# Minibinder design against a Deferribacterales acyl-CoA thioesterase

Target acyl-CoA thioesterase: MMPGITGNTLPKRRKWKMNNPFFLEKEIVIQGYDIDYGGVVSNIVYIRWMDDLRTALLKEHYPIELMAEDGIAPVVNKTHAHYKRPSLFGDSLKAGIRITMLEKVRWEVEAEITKDGGKTVFTAVQSGAFVDLKSGRPVTVPSVLAEKWAEFRKEA

Starting binder: GDDDYEEEIDFDDEGISPEAAYSIIQFAIEVMRALSKKDKKAEAIRKLLKKFLENLLKKAKKKYGDDPEYAPKFSVLEELIKLL

Modelled complex:
């Protein structure tokens, strides 16, 4: 659950569907080791933050340790990232991630990171699937996720 | 039909892309952080993930091991799998 976020508190942000059960927003604290020799957050750091956001999103719905016990892992097949503005040490970063698509086998998420009241620094779309760890083959999207998504799609 | 789309991601003969391999490794790291090392389930899960990655890497190296674009990536992946 995303504490403290309401529709009325997002005036200059990209409007996210507020009924989407698969949405997470959190603050990111830039660390000294995130900064490259050019004085900005390096591009690989944004990809690591994307991975952390996706893991945190799953924790609310299908925790990764339970997923691993069930013999299932998510696999990222494709990432399209845009590095729109630099992030500097001291910038106040806010990140959001949401599921944008769940099909029979495939998933897609979209993330956005903004600084200082809504200036976009990074966006990305990632897509992939879930795999069975024993066989190595794709599996259908787990029912715990698929059922929530279907209910959301009815109301949308 | 729908069966054709279910085979879109195939790890058998083609191996996996480096991005897919890194995502599985990252998943494994986060799972191990979430589980106690002394938990019997944690060790079984760690072995399953490590075996999965070793098998996929073995297949990828067999097909692409001499490709200069891929060979350095396999070395990095081998080192990451050893850390599991």
């Amino acid at each position: 659950m995303m504490p403290g976020i309401t529709g009325n508190t997002l005036p200059k942000r990209r409007k996210w569907k507020m009924n989407n059960p698969f949405f997470l927003e959190k603050e990111i604290v830039i660390q000294g080791y995130d900064i490259d020799y050019g004085g900005v957050v390096s591009n690989i750091v944004y990809i690591r933050w994307m991975d952390d956001l996706r893991t945190a999103l799953l924790k609310e719905h299908y925790p990764i340790e339970l997923m691993a016990e069930d013999g299932i892992a998510p696999v990222v097949n494709k990432t399209h990232a845009h590095y729109k503005r630099p992030s500097l040490f001291g910038d106040s970063l806010k990140a959001g991630i949401r599921i944008t698509m769940l099909e029979k086998v495939r998933w897609e998420v979209e993330a956005e990171i903004t600084k200082d009241g809504g200036k976009t620094v990074f966006t990305a779309v990632q897509s992939g699937a879930f795999v069975d760890l024993k066989s190595g083959r794709p599996v259908t999207v787990p029912s715990v996720l698929a059922e929530k998504w279907a209910e959301f799609r009815k109301e949308a | 039909g729908d069966d054709d789309y279910e085979e879109e991601i195939d790890f058998d003969d083609e191996g996996i892309s480096p991005e897919a391999a890194y995502s599985i490794i990252q998943f494994a790291i986060e799972v191990m952080r979430a589980l106690s090392k002394k938990d019997k389930k944690a060790e079984a899960i760690r072995k399953l993930l490590k075996k999965f990655l070793e098998n996929l890497l073995k297949k990828a190296k067999k097909k692409y091991g001499d490709d200069p674009e891929y060979a350095p990536k396999f070395s990095v992946l081998e080192e990451l799998i050893k850390l599991l």

All structures and outcomes described here were computed, and none was measured in an experiment.

## Helix 3 and the interface margins

Trial 1 changed the binder's L to Y at position 35 and F to H at position 52, and ranked far lower than the start. L35 had rested on target E65, and F52 on target V131, L133 and G136. The variant could not be placed reliably. A polar histidine may suit that nonpolar patch poorly, but either substitution could have been responsible.

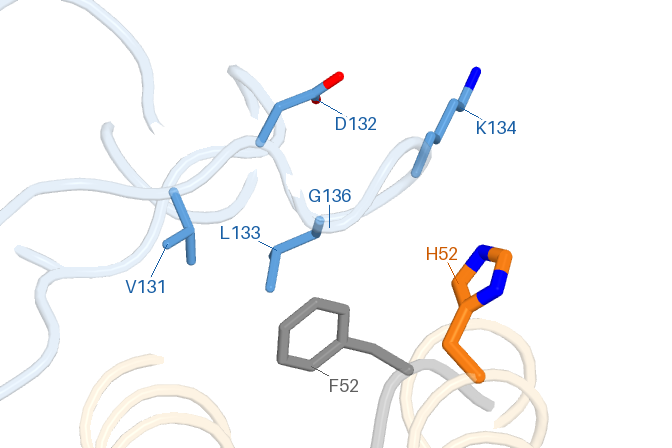
F to H at position 52, overlaid on the earlier pose near target V131, L133 and G136, with the old side chain gray, the new one orange and target residues blue. Dashes in these pictures mark polar contacts in a single prediction; the text counts only contacts that most of the models share.

Trial 2, E to A at position 8 and K to M at position 41, ranked about level with the parent, meaning the best design so far. A8 reached target V105, and M41 lay more fully against target E69. These added contacts brought no clear benefit, and the start remained the parent.

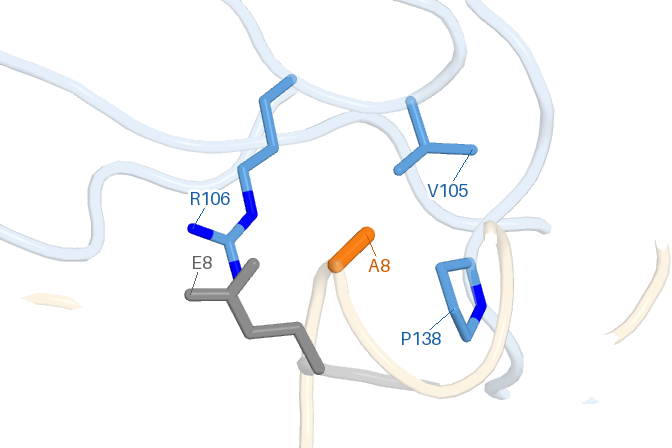
E to A at position 8, beside target V105, R106 and P138.

In trial 3, E to Y at position 6 and L to W at position 48 were predicted to impair binding severely. E6 had no stable partner, whereas L48 had leaned on target L133 and K134. Tryptophan may have been too bulky there, though no dependable pose emerged to support this.

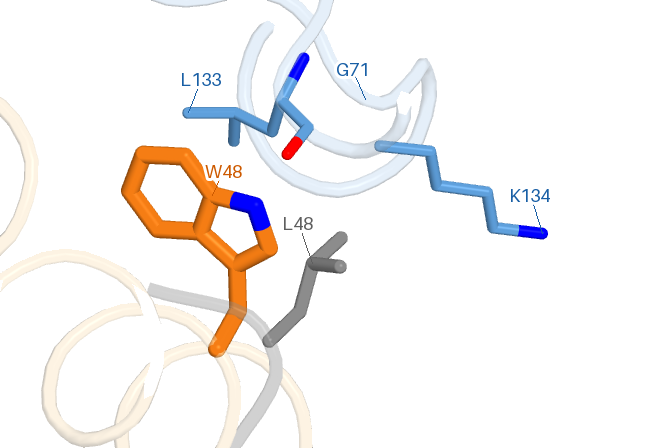
L to W at position 48, overlaid on the parent's pose near target G71, L133 and K134.

Trial 4 combined D to L at position 3 with L to F at position 56, giving a better predicted binder. Neither position held a consistent target contact before or after, so local contacts do not explain the gain. The binder shifted, bringing its Y22 against target D51. Both substitutions were carried forward.

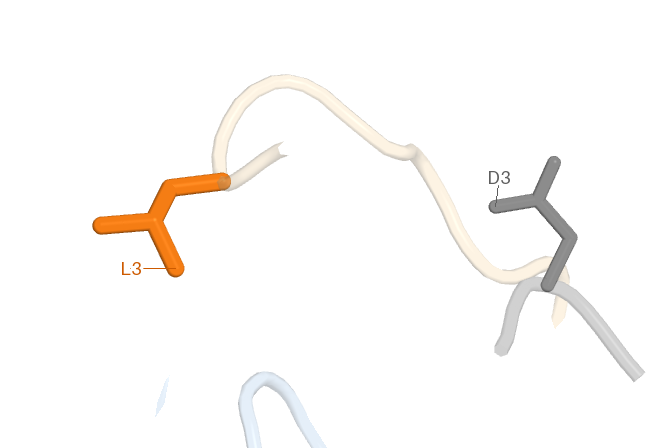
D to L at position 3, with the old binder overlaid on the new pose and no target residue close enough to draw.

## The target's strands and nearby loops

With Y to F at position 5 and E to W at position 19, predicted affinity fell sharply in trial 5. E19 had grazed target K78 and T79, while W19 found no lasting partner. The binder moved, and position 5 traded a faint contact with target K104 for others around target A81. A large ring may fit poorly beside this strand.

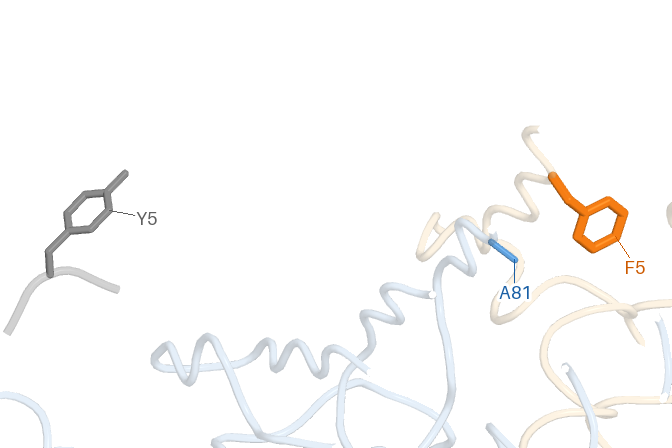
Y to F at position 5 near target A81, with the old binder overlaid on the new pose.

Trial 6, Y to Q at position 5 and S to M at position 23, was far inferior by the score. Q5 made no regular contact. M23 kept serine's contact with target V76 and added target R54, but binder L48 left target L133 as the pose moved. The longer side chain may have displaced the binder.

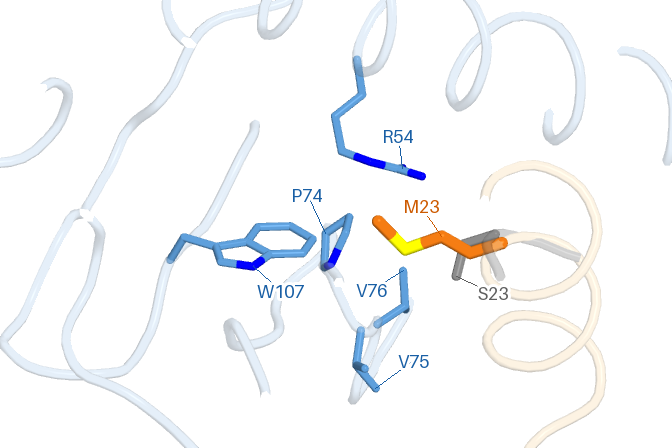
S to M at position 23, among target R54, P74, V75, V76 and W107.

Trial 7 paired E to K at position 14 with F to M at position 52 and ranked lower. The binder adopted a different pose, and position 14 lost its light touch on target N77. Where F52 had sat against target V131 and L133, M52 only skimmed L133 and nearby residues, suggesting that a flexible chain replaced the ring poorly.

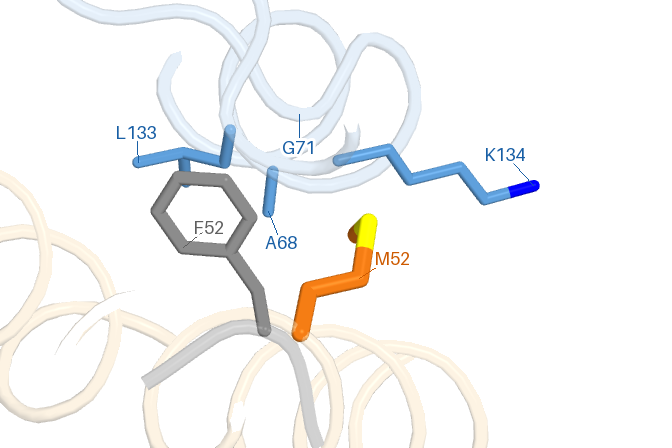
F to M at position 52 near target A68, G71, L133 and K134, with the old binder overlaid on the new pose.

E to L at position 6 and S to K at position 23 gave a much poorer predicted binder in trial 8. E6 had lain outside the interface, and S23 against target V76. No reliable pose resulted, but lysine, like methionine, may need more room than position 23 offers.

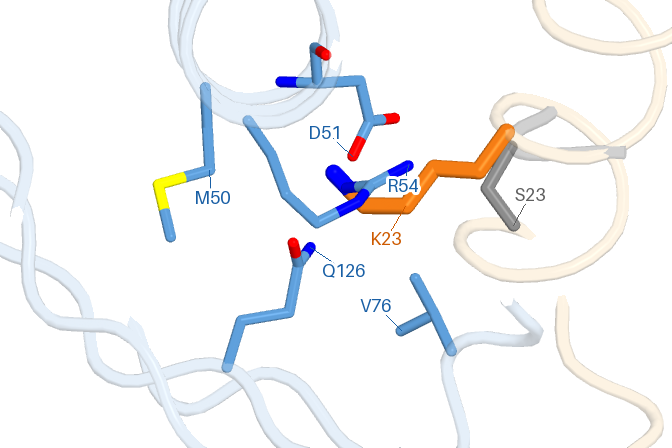
S to K at position 23, overlaid on the parent's pose near target D51, R54 and V76.

In trial 9, I to V at position 9 and K to N at position 41 left predicted affinity about unchanged. V9 stayed on target V105 and added R106, while N41 gave up lysine's salt bridge to target E69. A new hydrogen bond from binder Y5 to target E103 may have compensated. Neither substitution was kept.

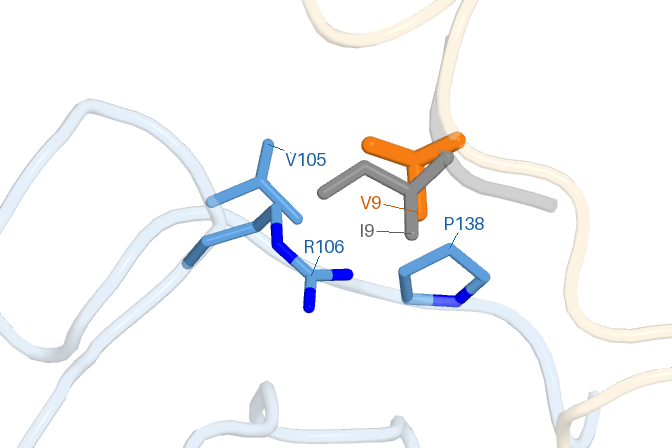
I to V at position 9, beside target V105, R106 and P138.

## The surface from target I64 to P138

Trial 10, E to K at position 14 and F to L at position 27, ranked far lower. F27 had spanned target I64, M67, A73, P74 and L133, but L27 reached only I64 and P74. Leucine probably underfilled this nonpolar hollow, although K14 also left target N77 and binder E30 lost a salt bridge to target K59.

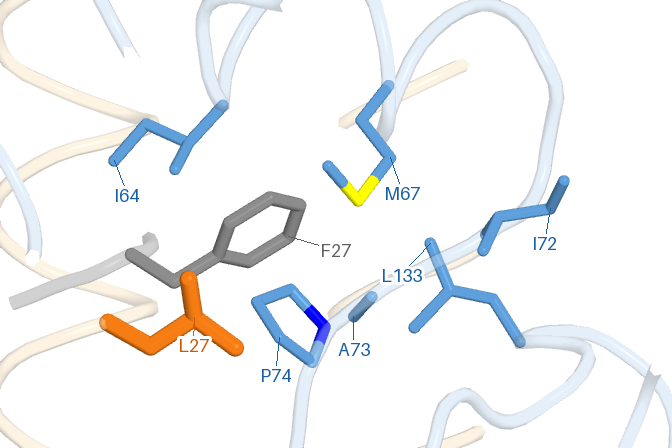
F to L at position 27, among target I64, M67, A73, P74 and L133.

Trial 11 brought S to A at position 23 and K to R at position 41, and predicted affinity fell. R41 preserved the salt bridge to target E69 but packed less closely. A23 came away from target V76 and just brushed R54, so small size alone may not replace serine and its hydroxyl.

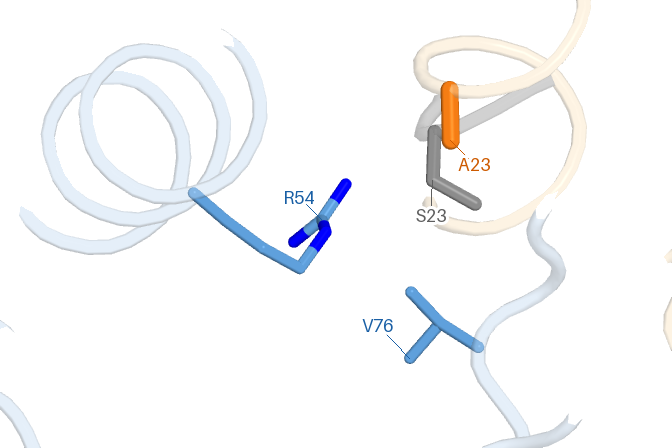
S to A at position 23, near target R54 and V76.

A to N at position 34 and I to L at position 45 were predicted to impair binding greatly in trial 12. N34 sat more loosely on target E65, and L45 kept target E69 but lost A68. The binder shifted and shed contacts elsewhere, which suggests a fit against this target helix that is sensitive to side-chain shape.

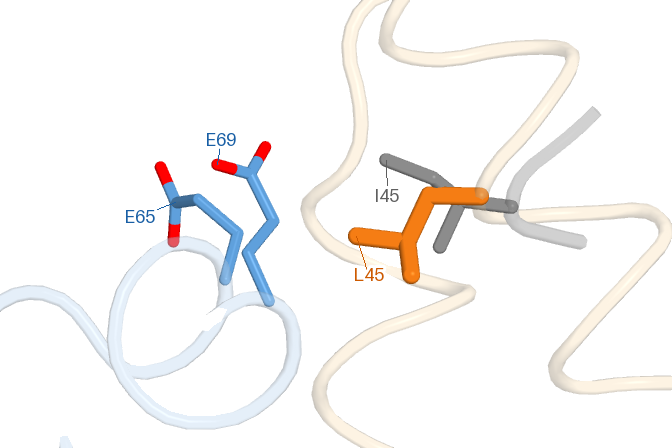
I to L at position 45 near target E65 and E69, with the old binder overlaid on the new pose.

Trial 13, K to R at position 41 and F to Q at position 52, was far inferior by the score. R41 engaged target E69 as lysine had, while Q52 slid from target V131 toward K134. As the pose moved, binder E30 approached the like-charged target D52. A polar amide probably covers the V131 patch less well than a phenyl ring.

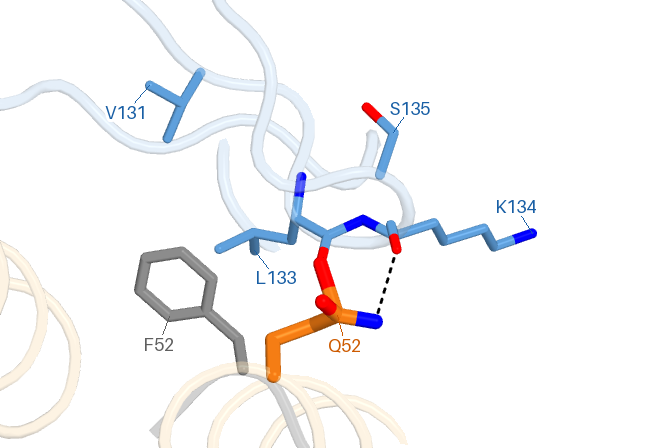
F to Q at position 52, beside target V131, L133, K134 and S135.

With F to P at position 11 and V to T at position 31, trial 14 ranked about equal to the parent and was not adopted. P11 gave up target A129, V131 and P138 to lie on N77 and K78, and T31 loosened on target I64 and A68. A new salt bridge from binder D10 to target K78 may have offset these losses.

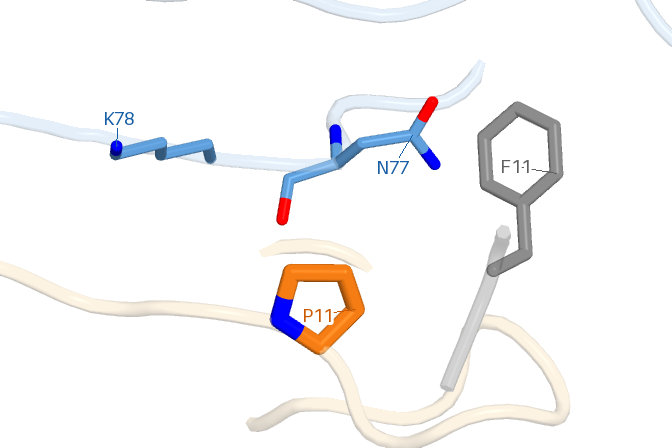
F to P at position 11 near target N77 and K78, with the old binder overlaid on the new pose.

Trial 15 joined E to K at position 14 with F to N at position 52, yielding a poorer predicted binder. K14 again lacked a partner, and N52 held target L133 but not V131. The binder moved, placing its E30 near target D52. Reduced nonpolar packing and charge repulsion may both have contributed.

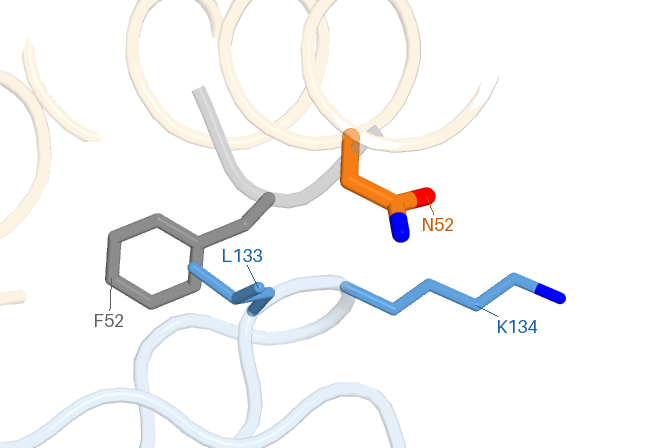
F to N at position 52 near target L133 and K134, with the old binder overlaid on the new pose.

F to I at position 11 and F to W at position 27 ranked lower in trial 16. I11 kept target V131 and P138 but lost N77 and A129. W27 retained all of phenylalanine's partners and added target I72. The larger ring may have fitted awkwardly or failed to make up for the change at position 11.

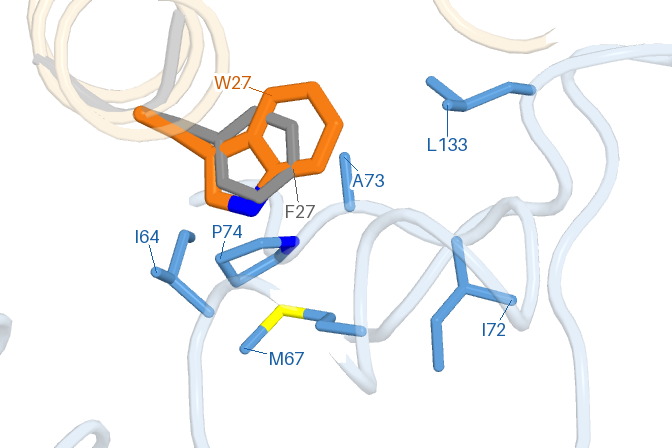
F to W at position 27, among target I64, M67, I72, A73, P74 and L133.

## Polar parts of the interface

In trial 17, G to S at position 1 and E to R at position 30 were predicted to improve binding. Position 1 had no regular partner in either form. R30 exchanged glutamate's salt bridge to target K59 for bridges to target D51 and D52, hydrogen-bonded to target T55 and stayed against target I64. Matching this acidic patch with a positive charge is the likely cause, though it was not tested alone. The pose also shifted, giving binder E14 a backbone hydrogen bond to target N77 and settling binder E19 on target T79. Both substitutions were carried forward.

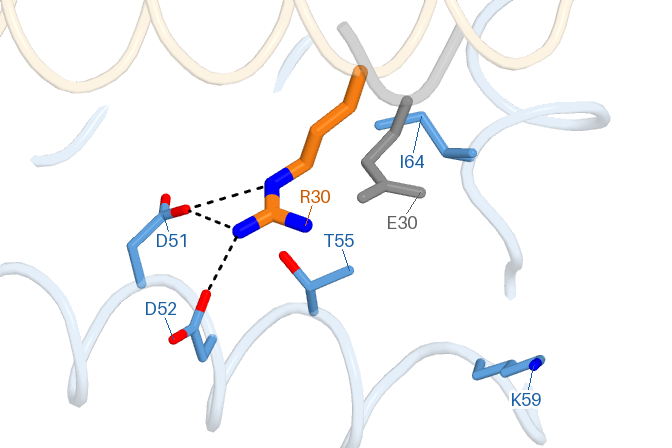
E to R at position 30, among target D51, D52, T55, K59 and I64.

Trial 18, E to D at position 7 and A to R at position 44, was comparable by the score, and the parent was retained. E7 had only grazed target R106, and D7, A44 and R44 made no lasting contacts, consistent with peripheral positions.

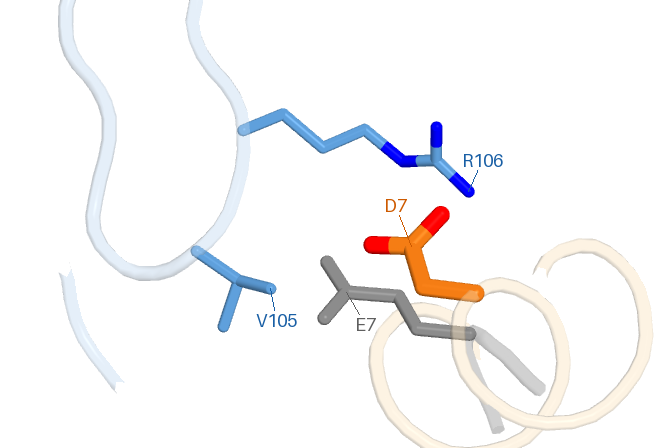
E to D at position 7, near target V105 and R106.

After E to Y at position 19 and I to M at position 45, predicted affinity fell steeply in trial 19. E19 had lain along target V76, K78 and T79, hydrogen-bonding to both the backbone and side chain of T79. Y19 kept none of this, echoing tryptophan and suggesting that the carboxylate matters. M45 also swapped target E69 for L133 as the binder moved, so the cause was not isolated.

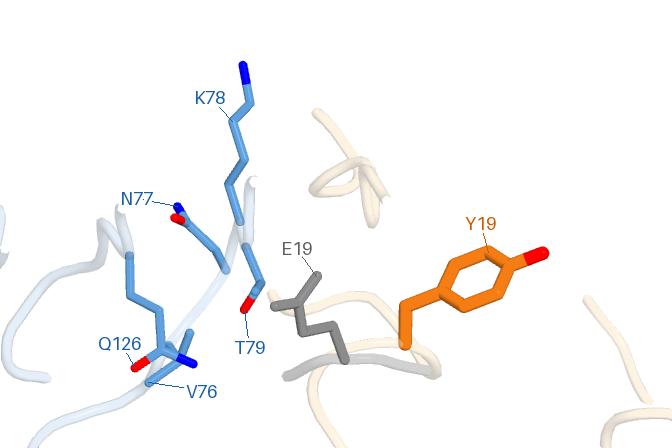
E to Y at position 19, near target V76, N77, K78, T79 and Q126.

## The whole interface

The best design came from trial 17. It carried G to S at position 1, D to L at position 3, E to R at position 30 and L to F at position 56. It ranked far higher than the start, and its interface was predicted with confidence.

Final binder: SDLDYEEEIDFDDEGISPEAAYSIIQFAIRVMRALSKKDKKAEAIRKLLKKFLENFLKKAKKKYGDDPEYAPKFSVLEELIKLL

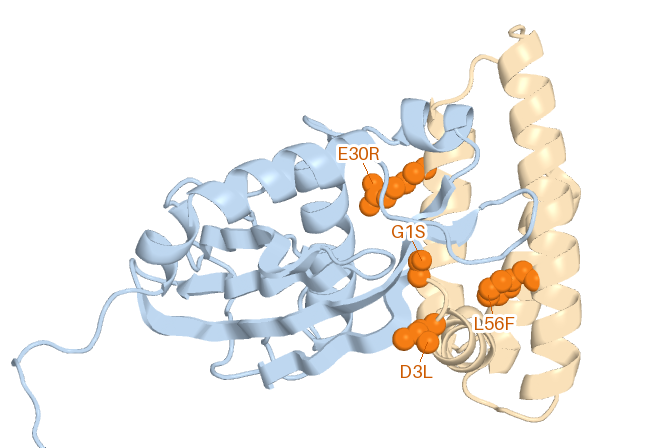
The final complex, with the target pale blue, the binder pale orange and side chains that differ from the start as orange spheres.

The predictions favor an interface centered on binder helix 2. There they prefer phenylalanine at position 27 against target I64, M67, A73 and P74, and arginine at 30 facing target D51 and D52. Along the target strand, they favor glutamate at binder position 19 to hydrogen-bond with target T79, and serine at 23 to meet the backbone of target V76. On helix 3, they favor nonpolar support: isoleucine at 45 on target A68 and E69, leucine at 48 on target L133 and K134, and phenylalanine at 52 over target V131 and L133.

They disfavor aromatic rings at binder position 19, long chains or alanine at 23, leucine or tryptophan at 27, tryptophan at 48, and polar or flexible replacements at 52. Variants with lysine at 14, asparagine at 34, or leucine or methionine at 45 also ranked lower, whereas positions 7, 8, 9 and 44 appeared tolerant of the changes tried. Because every trial paired two substitutions, each preference for a single position remains an inference.